# Refining a minibinder against a RelE/ParE family toxin

The target is a type II toxin-antitoxin system RelE/ParE family toxin from Planctomycetota.

Target sequence: MAKWKIELKDVGPGRACETVVVEAENLVKAKVHAMRACRRHLPGGDIYLEAEGHYRYLVIYNLDEVGEVQLTCLDARSRGAAQPRQVQESESLT

Starting minibinder: SERMRTRLLTFLVSQEKRRYGGDAEKIMENADEIYENLAKEVLKNKLKLTEDLIRRAYEIIMESVPEEEKPAVRKLYEIMLEVYRRLN

All structures and outcomes here are computed predictions, with nothing measured in a lab.

## Step 1: S64A

S64A, in the binder's third helix, is predicted to boost binding and becomes the running best. Ser64 only grazes the target's Met35, Ile47 and Tyr48, whereas Ala64 rests against Met35 and Tyr48. Dropping the hydroxyl probably suits these largely nonpolar neighbors, and alanine also favors a helix.

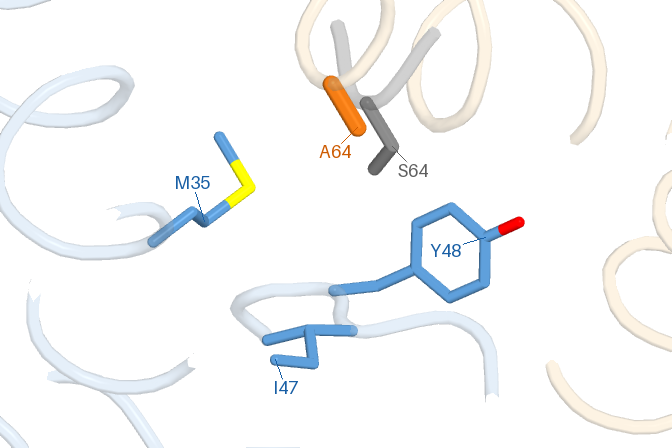
S64A beside the target's Met35, Ile47 and Tyr48, with the old side chain gray, the new one orange and target residues blue. In every panel, a dashed line is a polar contact in that particular model; a bond that most other predictions lack is treated as absent in the text.

## Step 2: R7L, S14D and R18K

With R7L, S14D and R18K in the first helix, the modelled interface deteriorates sharply, and all three are dropped. In the running best, Arg7 forms salt bridges with the target's Glu50 and Glu65, Ser14 touches its Asp46 and hydrogen-bonds to its Tyr48, and Arg18 pairs with Asp46. The variant has no reliable placement on the target. Leu7 removes a positive charge and Asp14 could repel Asp46, but their effects cannot be separated.

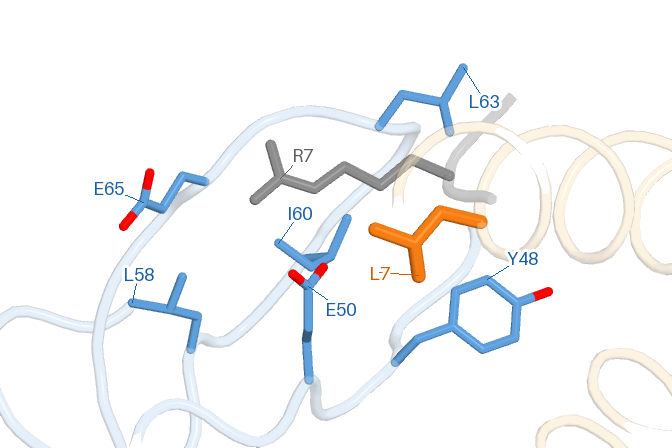
R7L with the target's Tyr48, Glu50, Leu58, Ile60, Leu63 and Glu65.

## Step 3: R3L, Q15T and E63R

Together, R3L, Q15T and E63R are predicted to diminish binding greatly, so the running best stands. In the first helix, Arg3 pairs with the target's Glu50 and Glu52, and Gln15 brushes its Asp46. In the third, Glu63 pairs with the target's Lys31. The variant's position is too uncertain to read contacts from. Lost salt bridges or an arginine facing Lys31 could each contribute.

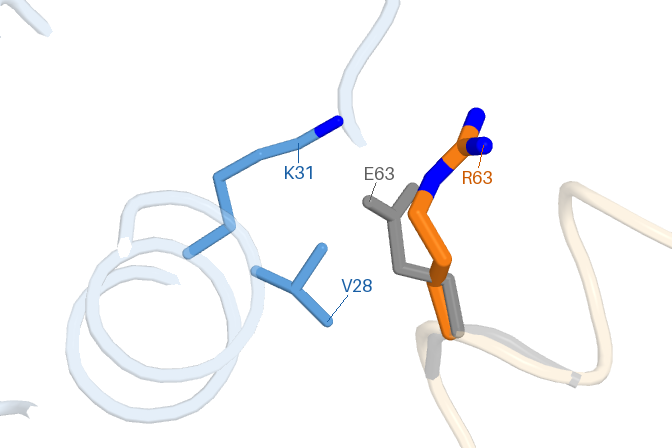
E63R near the target's Val28 and Lys31, with the variant superimposed on the earlier design's pose.

## Step 4: I60E

I60E makes the modelled interface deteriorate severely and is discarded. The binder's Ile60, in the third helix, lies against the target's Tyr48, and with glutamate there no dependable complex emerges. A charged group is probably a poor substitute for a hydrocarbon side chain beside this aromatic ring.

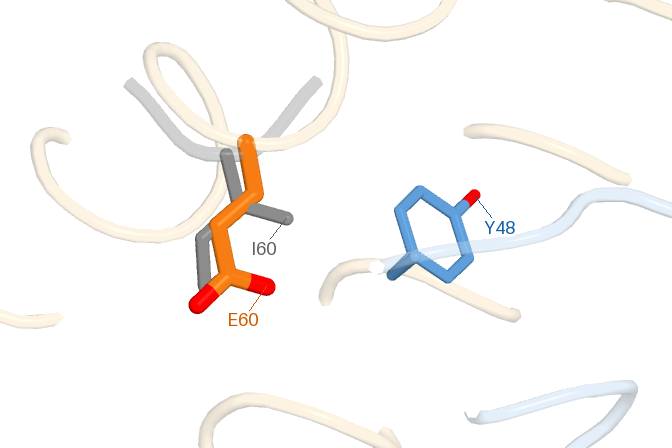
I60E next to the target's Tyr48.

## Step 5: R3K and T10I

R3K and T10I, both in the first helix, improve the modelled interface and are carried forward. Lys3 keeps the salt bridge to the target's Glu50 but, in this model, loses arginine's links to Glu52 and the Ala51 backbone. Ile10 meets the target's Tyr48 as threonine did, with a more hydrophobic surface.

Elsewhere, the binder's Lys17 gains a salt bridge to the target's Asp46, and the Ala64 backbone gains a hydrogen bond to its Arg39. Ser14 loses its hydrogen bond to Tyr48, and Ala64 its packing there. Neither change can be credited alone.

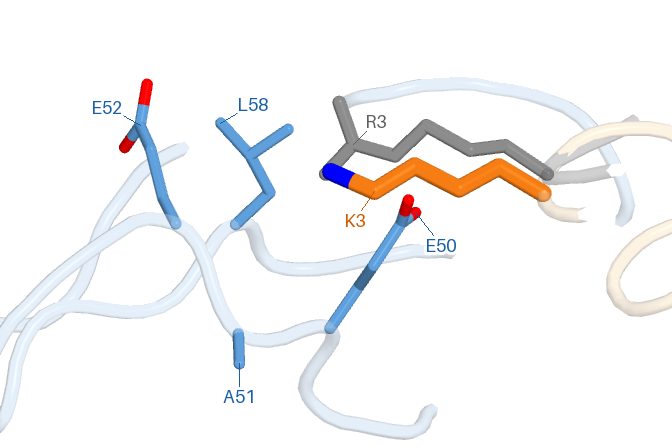
R3K with the target's Glu50, Ala51, Glu52 and Leu58.

## Step 6: F11I, K17H and R18Q

Combining F11I, K17H and R18Q is predicted to diminish binding drastically, and the set is left behind. Along the first helix, Phe11 sits against the target's Asn62 and Leu63, while Lys17 and Arg18 both pair with its Asp46. The variant cannot be placed with confidence. It gives up an aromatic ring and two positive charges at once, and either loss might matter.

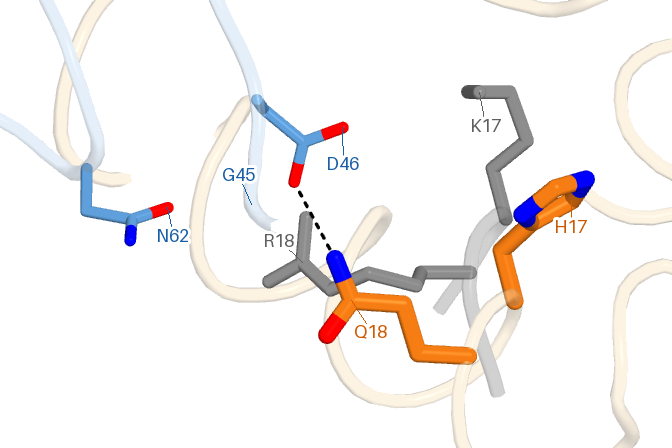
R18Q and K17H near the target's Gly45, Asp46 and Asn62.

## Step 7: R7H

Under R7H, the modelled interface deteriorates steeply, so arginine stays. The binder's Arg7 bridges the target's Glu50 and Glu65, whereas the histidine variant finds no convincing binding arrangement. Shorter and mostly uncharged at neutral pH, histidine probably cannot serve both carboxylates.

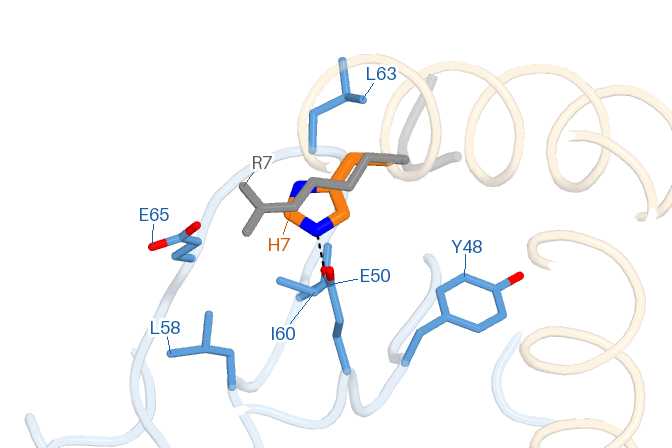
R7H among the target's Tyr48, Glu50, Leu58, Ile60, Leu63 and Glu65.

## Step 8: R7F

R7F is predicted to diminish binding heavily and is not kept. Phenylalanine offers a broad surface for packing, but no charge to replace the salt bridges to the target's Glu50 and Glu65. The complex again becomes uncertain, suggesting that bulk alone is not enough here.

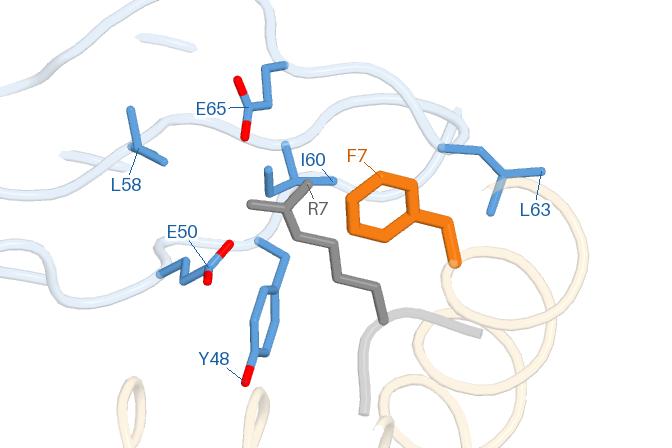
R7F facing the target's Tyr48, Glu50, Leu58, Ile60, Leu63 and Glu65.

## Step 9: K17H

On its own, K17H is predicted to diminish binding, and lysine remains. The binder's Lys17 pairs with the target's Asp46, but His17 makes no lasting contact with the target. The setback is smaller than in step 6, which suggests that F11I, R18Q or both added to the damage there.

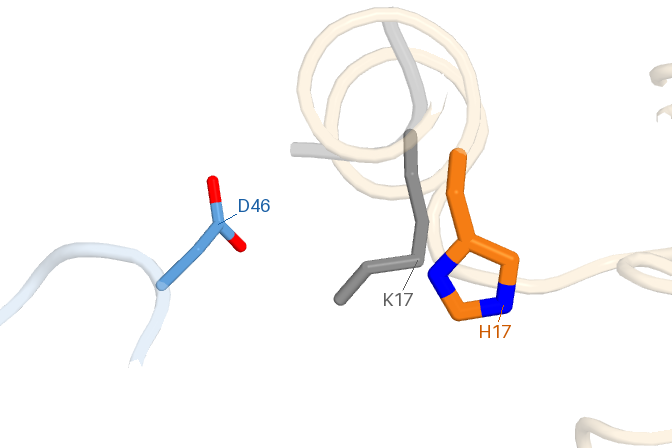
K17H beside the target's Asp46.

## Step 10: E63I

With E63I, the modelled interface improves greatly, giving a new running best. The binder's Glu63 forms a salt bridge with Lys31 on a target helix. Ile63 gives that up, keeps touching Lys31 and also nestles against Val28 and Val32. The two valines and the lysine's hydrocarbon stem apparently form a greasy patch where packing is worth more than an exposed charge pair.

The first helix also gains hydrogen bonds to the target's backbone, from Lys3 to Ala51, Arg7 to Leu63 and Arg18 to Gly44.

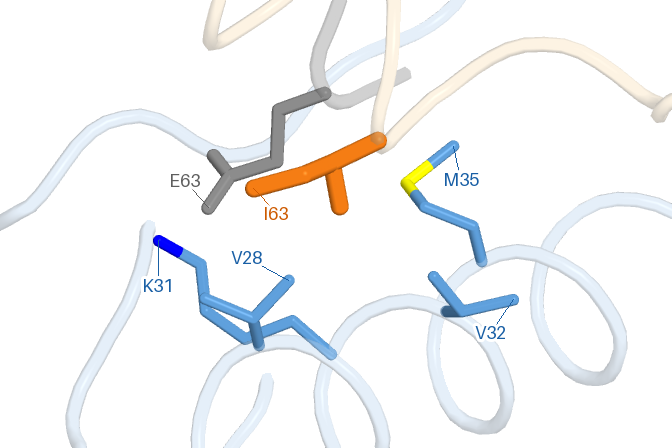
E63I against the target's Val28, Lys31, Val32 and Met35.

## Step 11: K17R

K17R is predicted to diminish binding substantially and is set aside. Arg17 retains lysine's salt bridge to the target's Asp46, so the local contact does not explain the result. Elsewhere, the binder's Arg7 gains packing on the target's Glu65 but loses its hydrogen bond to the Leu63 backbone. The binder's Ser14 and Ile63 lose their contacts with Asp46 and Val32, respectively. The bulkier group may shift how the binder sits.

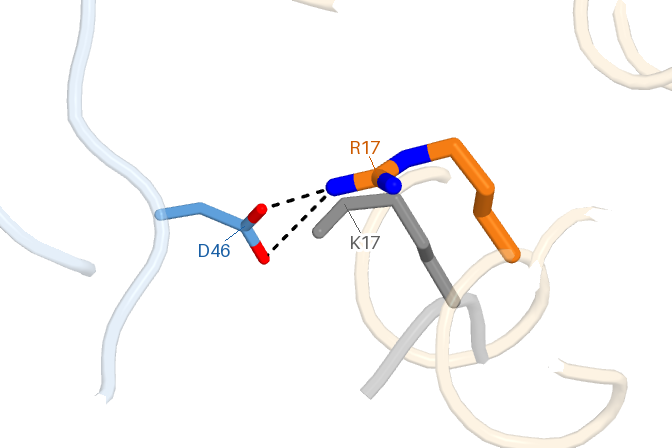
K17R beside the target's Asp46.

## Step 12: Y77R

After Y77R, in the fourth helix, the modelled interface deteriorates badly, so tyrosine is retained. Neither side chain holds a consistent contact with the target at this stage, and the only loss is the hydrogen bond from the binder's Arg18 to the target's Gly44 backbone. That hardly accounts for so large an effect. Tyr77 might help support the binder's own fold.

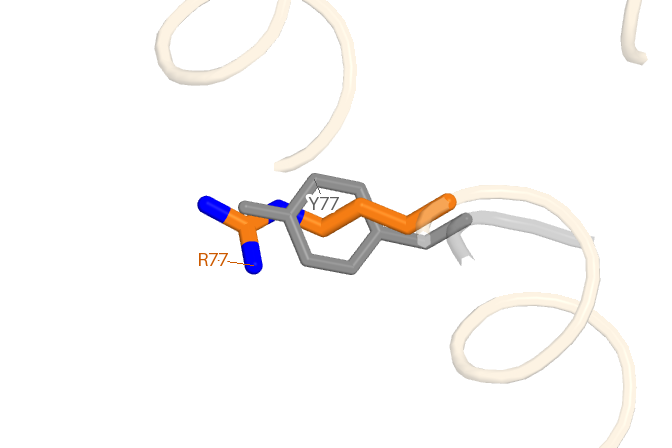
Y77R, with no target residue near enough to be drawn.

## Step 13: T6M, I61V and R74K

T6M, I61V and R74K jointly improve the modelled interface, and all enter the running best. None of the three old side chains touches the target consistently. Now Met6, in the first helix, skims the target's Tyr48, and Lys74, in the fourth, leans on its Glu91. Val61, in the third, still makes no regular contact.

The binder's Tyr58 newly packs against the target's Glu91 and Leu93 and hydrogen-bonds to the Glu91 backbone, while Arg18 loses its bond to the target's Gly44. Engaging the target's C-terminal tail may explain the gain, though no single change is isolated.

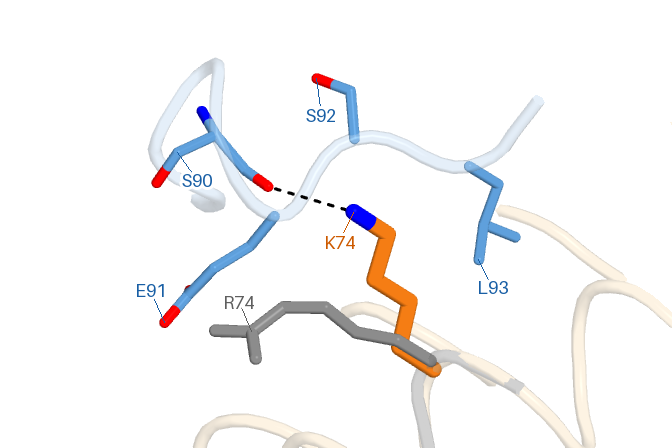
R74K near the target's Ser90, Glu91, Ser92 and Leu93, with the old binder superimposed on the new pose.

## Step 14: R7V

R7V is predicted to diminish binding sharply and goes no further. Here the binder's Arg7 pairs with the target's Glu50 and Glu65, lies along its Ile60 and Leu63, and hydrogen-bonds to the Leu63 backbone. With valine, no trustworthy placement remains. As with the other replacements, the likely problem is losing a long, positively charged side chain.

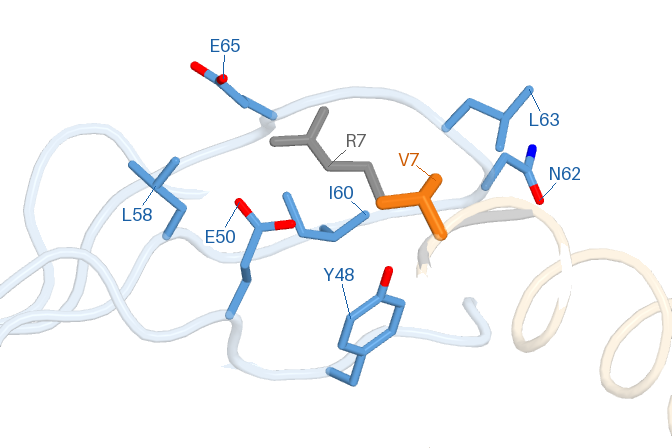
R7V with the target's Tyr48, Glu50, Leu58, Ile60, Asn62, Leu63 and Glu65, the variant overlaid on the earlier design's pose.

## Step 15: R55F

R55F, in the third helix, leaves predicted binding about the same and is not adopted. Arg55 only brushes the target's Leu93, and Phe55 makes no persistent contact. This position seems too peripheral for an aromatic ring to help.

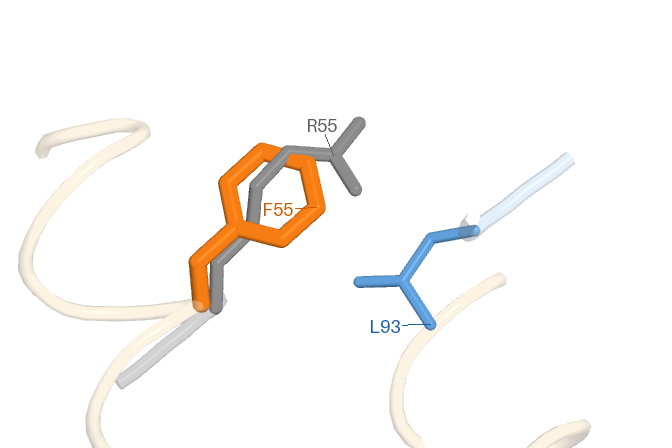
R55F near the target's Leu93.

## Step 16: L81W

With L81W, in the fourth helix, the modelled interface holds roughly level, and leucine stays. Leu81 touches the target's Leu93, but Trp81 does not, and the binder's Tyr58 loses its contacts with Glu91 and Leu93. These tail contacts therefore appear dispensable, which tempers the explanation offered in step 13.

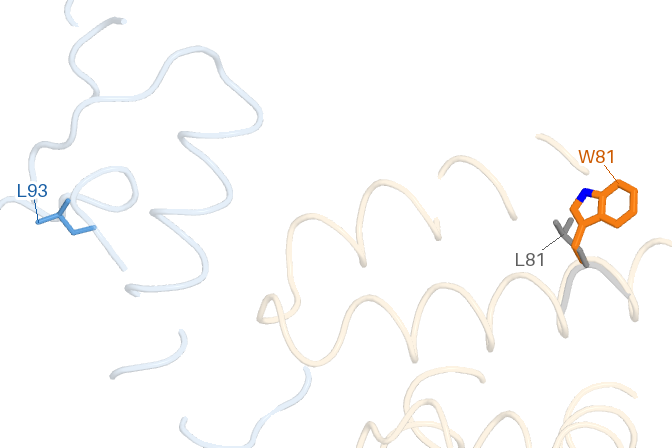
L81W near the target's Leu93.

## Step 17: E59S

Predicted binding is essentially unchanged by E59S, so the running best stands. Neither glutamate nor serine at this third-helix position keeps contact with the target. The binder's Pro66 loses its packing against the target's Arg39, at no evident cost.

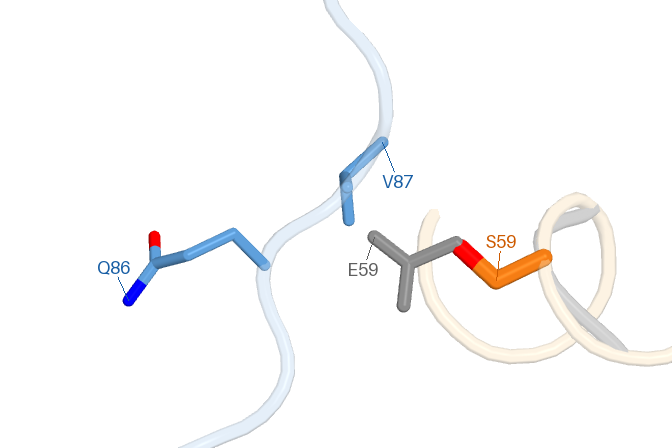
E59S with the target's Gln86 and Val87.

## Step 18: R55M

R55M makes little difference to the modelled interface and is not carried forward. Met55 settles against the target's Leu93, which arginine only grazes, while the binder's Pro66 loses contact with the target's Arg39. As with phenylalanine, a nonpolar side chain here brings no clear net benefit.

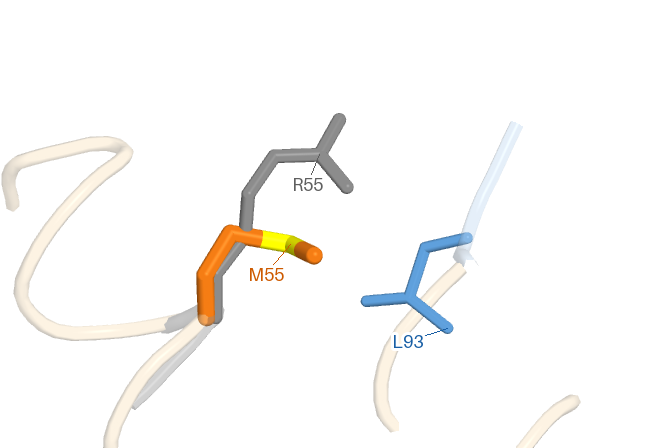
R55M beside the target's Leu93.

## The final design and what this target wants

The best design overall comes from step 13 and carries R3K, T6M, T10I, I61V, E63I, S64A and R74K. Its interface is confidently modelled, and it is predicted to bind far better than the starting design.

Final sequence: SEKMRMRLLIFLVSQEKRRYGGDAEKIMENADEIYENLAKEVLKNKLKLTEDLIRRAYEIVMIAVPEEEKPAVKKLYEIMLEVYRRLN

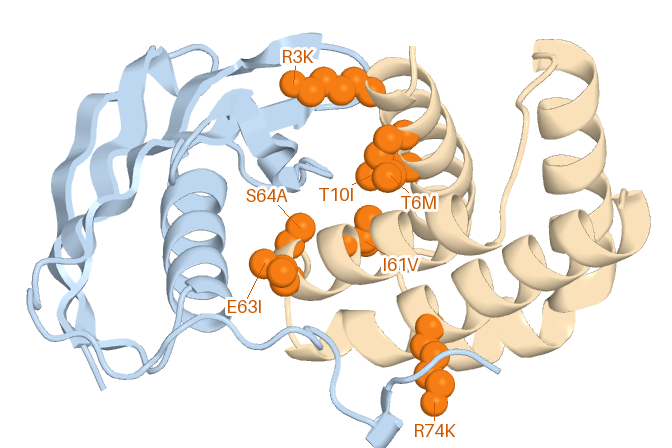
The whole final complex, with the target pale blue, the binder pale orange and side chains that differ from the start as orange spheres.

The predictions favor positive charges along the binder's first helix, facing the target's acidic residues. Arg7 spans Glu50 and Glu65, and no replacement tried is tolerated. Lys3 pairs with Glu52 in the final model, while Lys17 and Arg18 meet Asp46. Position 17 prefers lysine even to arginine, so charge alone is not sufficient.

They also favor nonpolar side chains over the target's Tyr48 and its nearby helix. The binder's Ile10, Ile60 and small Ala64 pack against Tyr48, with Ala64 also touching Met35. Its Ile63 covers Val28, Lys31 and Val32, and supplies the largest predicted gain. Its Phe11 adds packing against the target's Asn62 and Leu63, though it is never changed alone.

In the binder, the predictions argue against a negative charge at 60 or 63, a neutral side chain at 7, and arginine in place of Tyr77, which touches the target's Leu93 in the final model. The changes tried at 55, 59 and 81 make little difference, so the charged first helix and the nonpolar patch appear to carry the interface.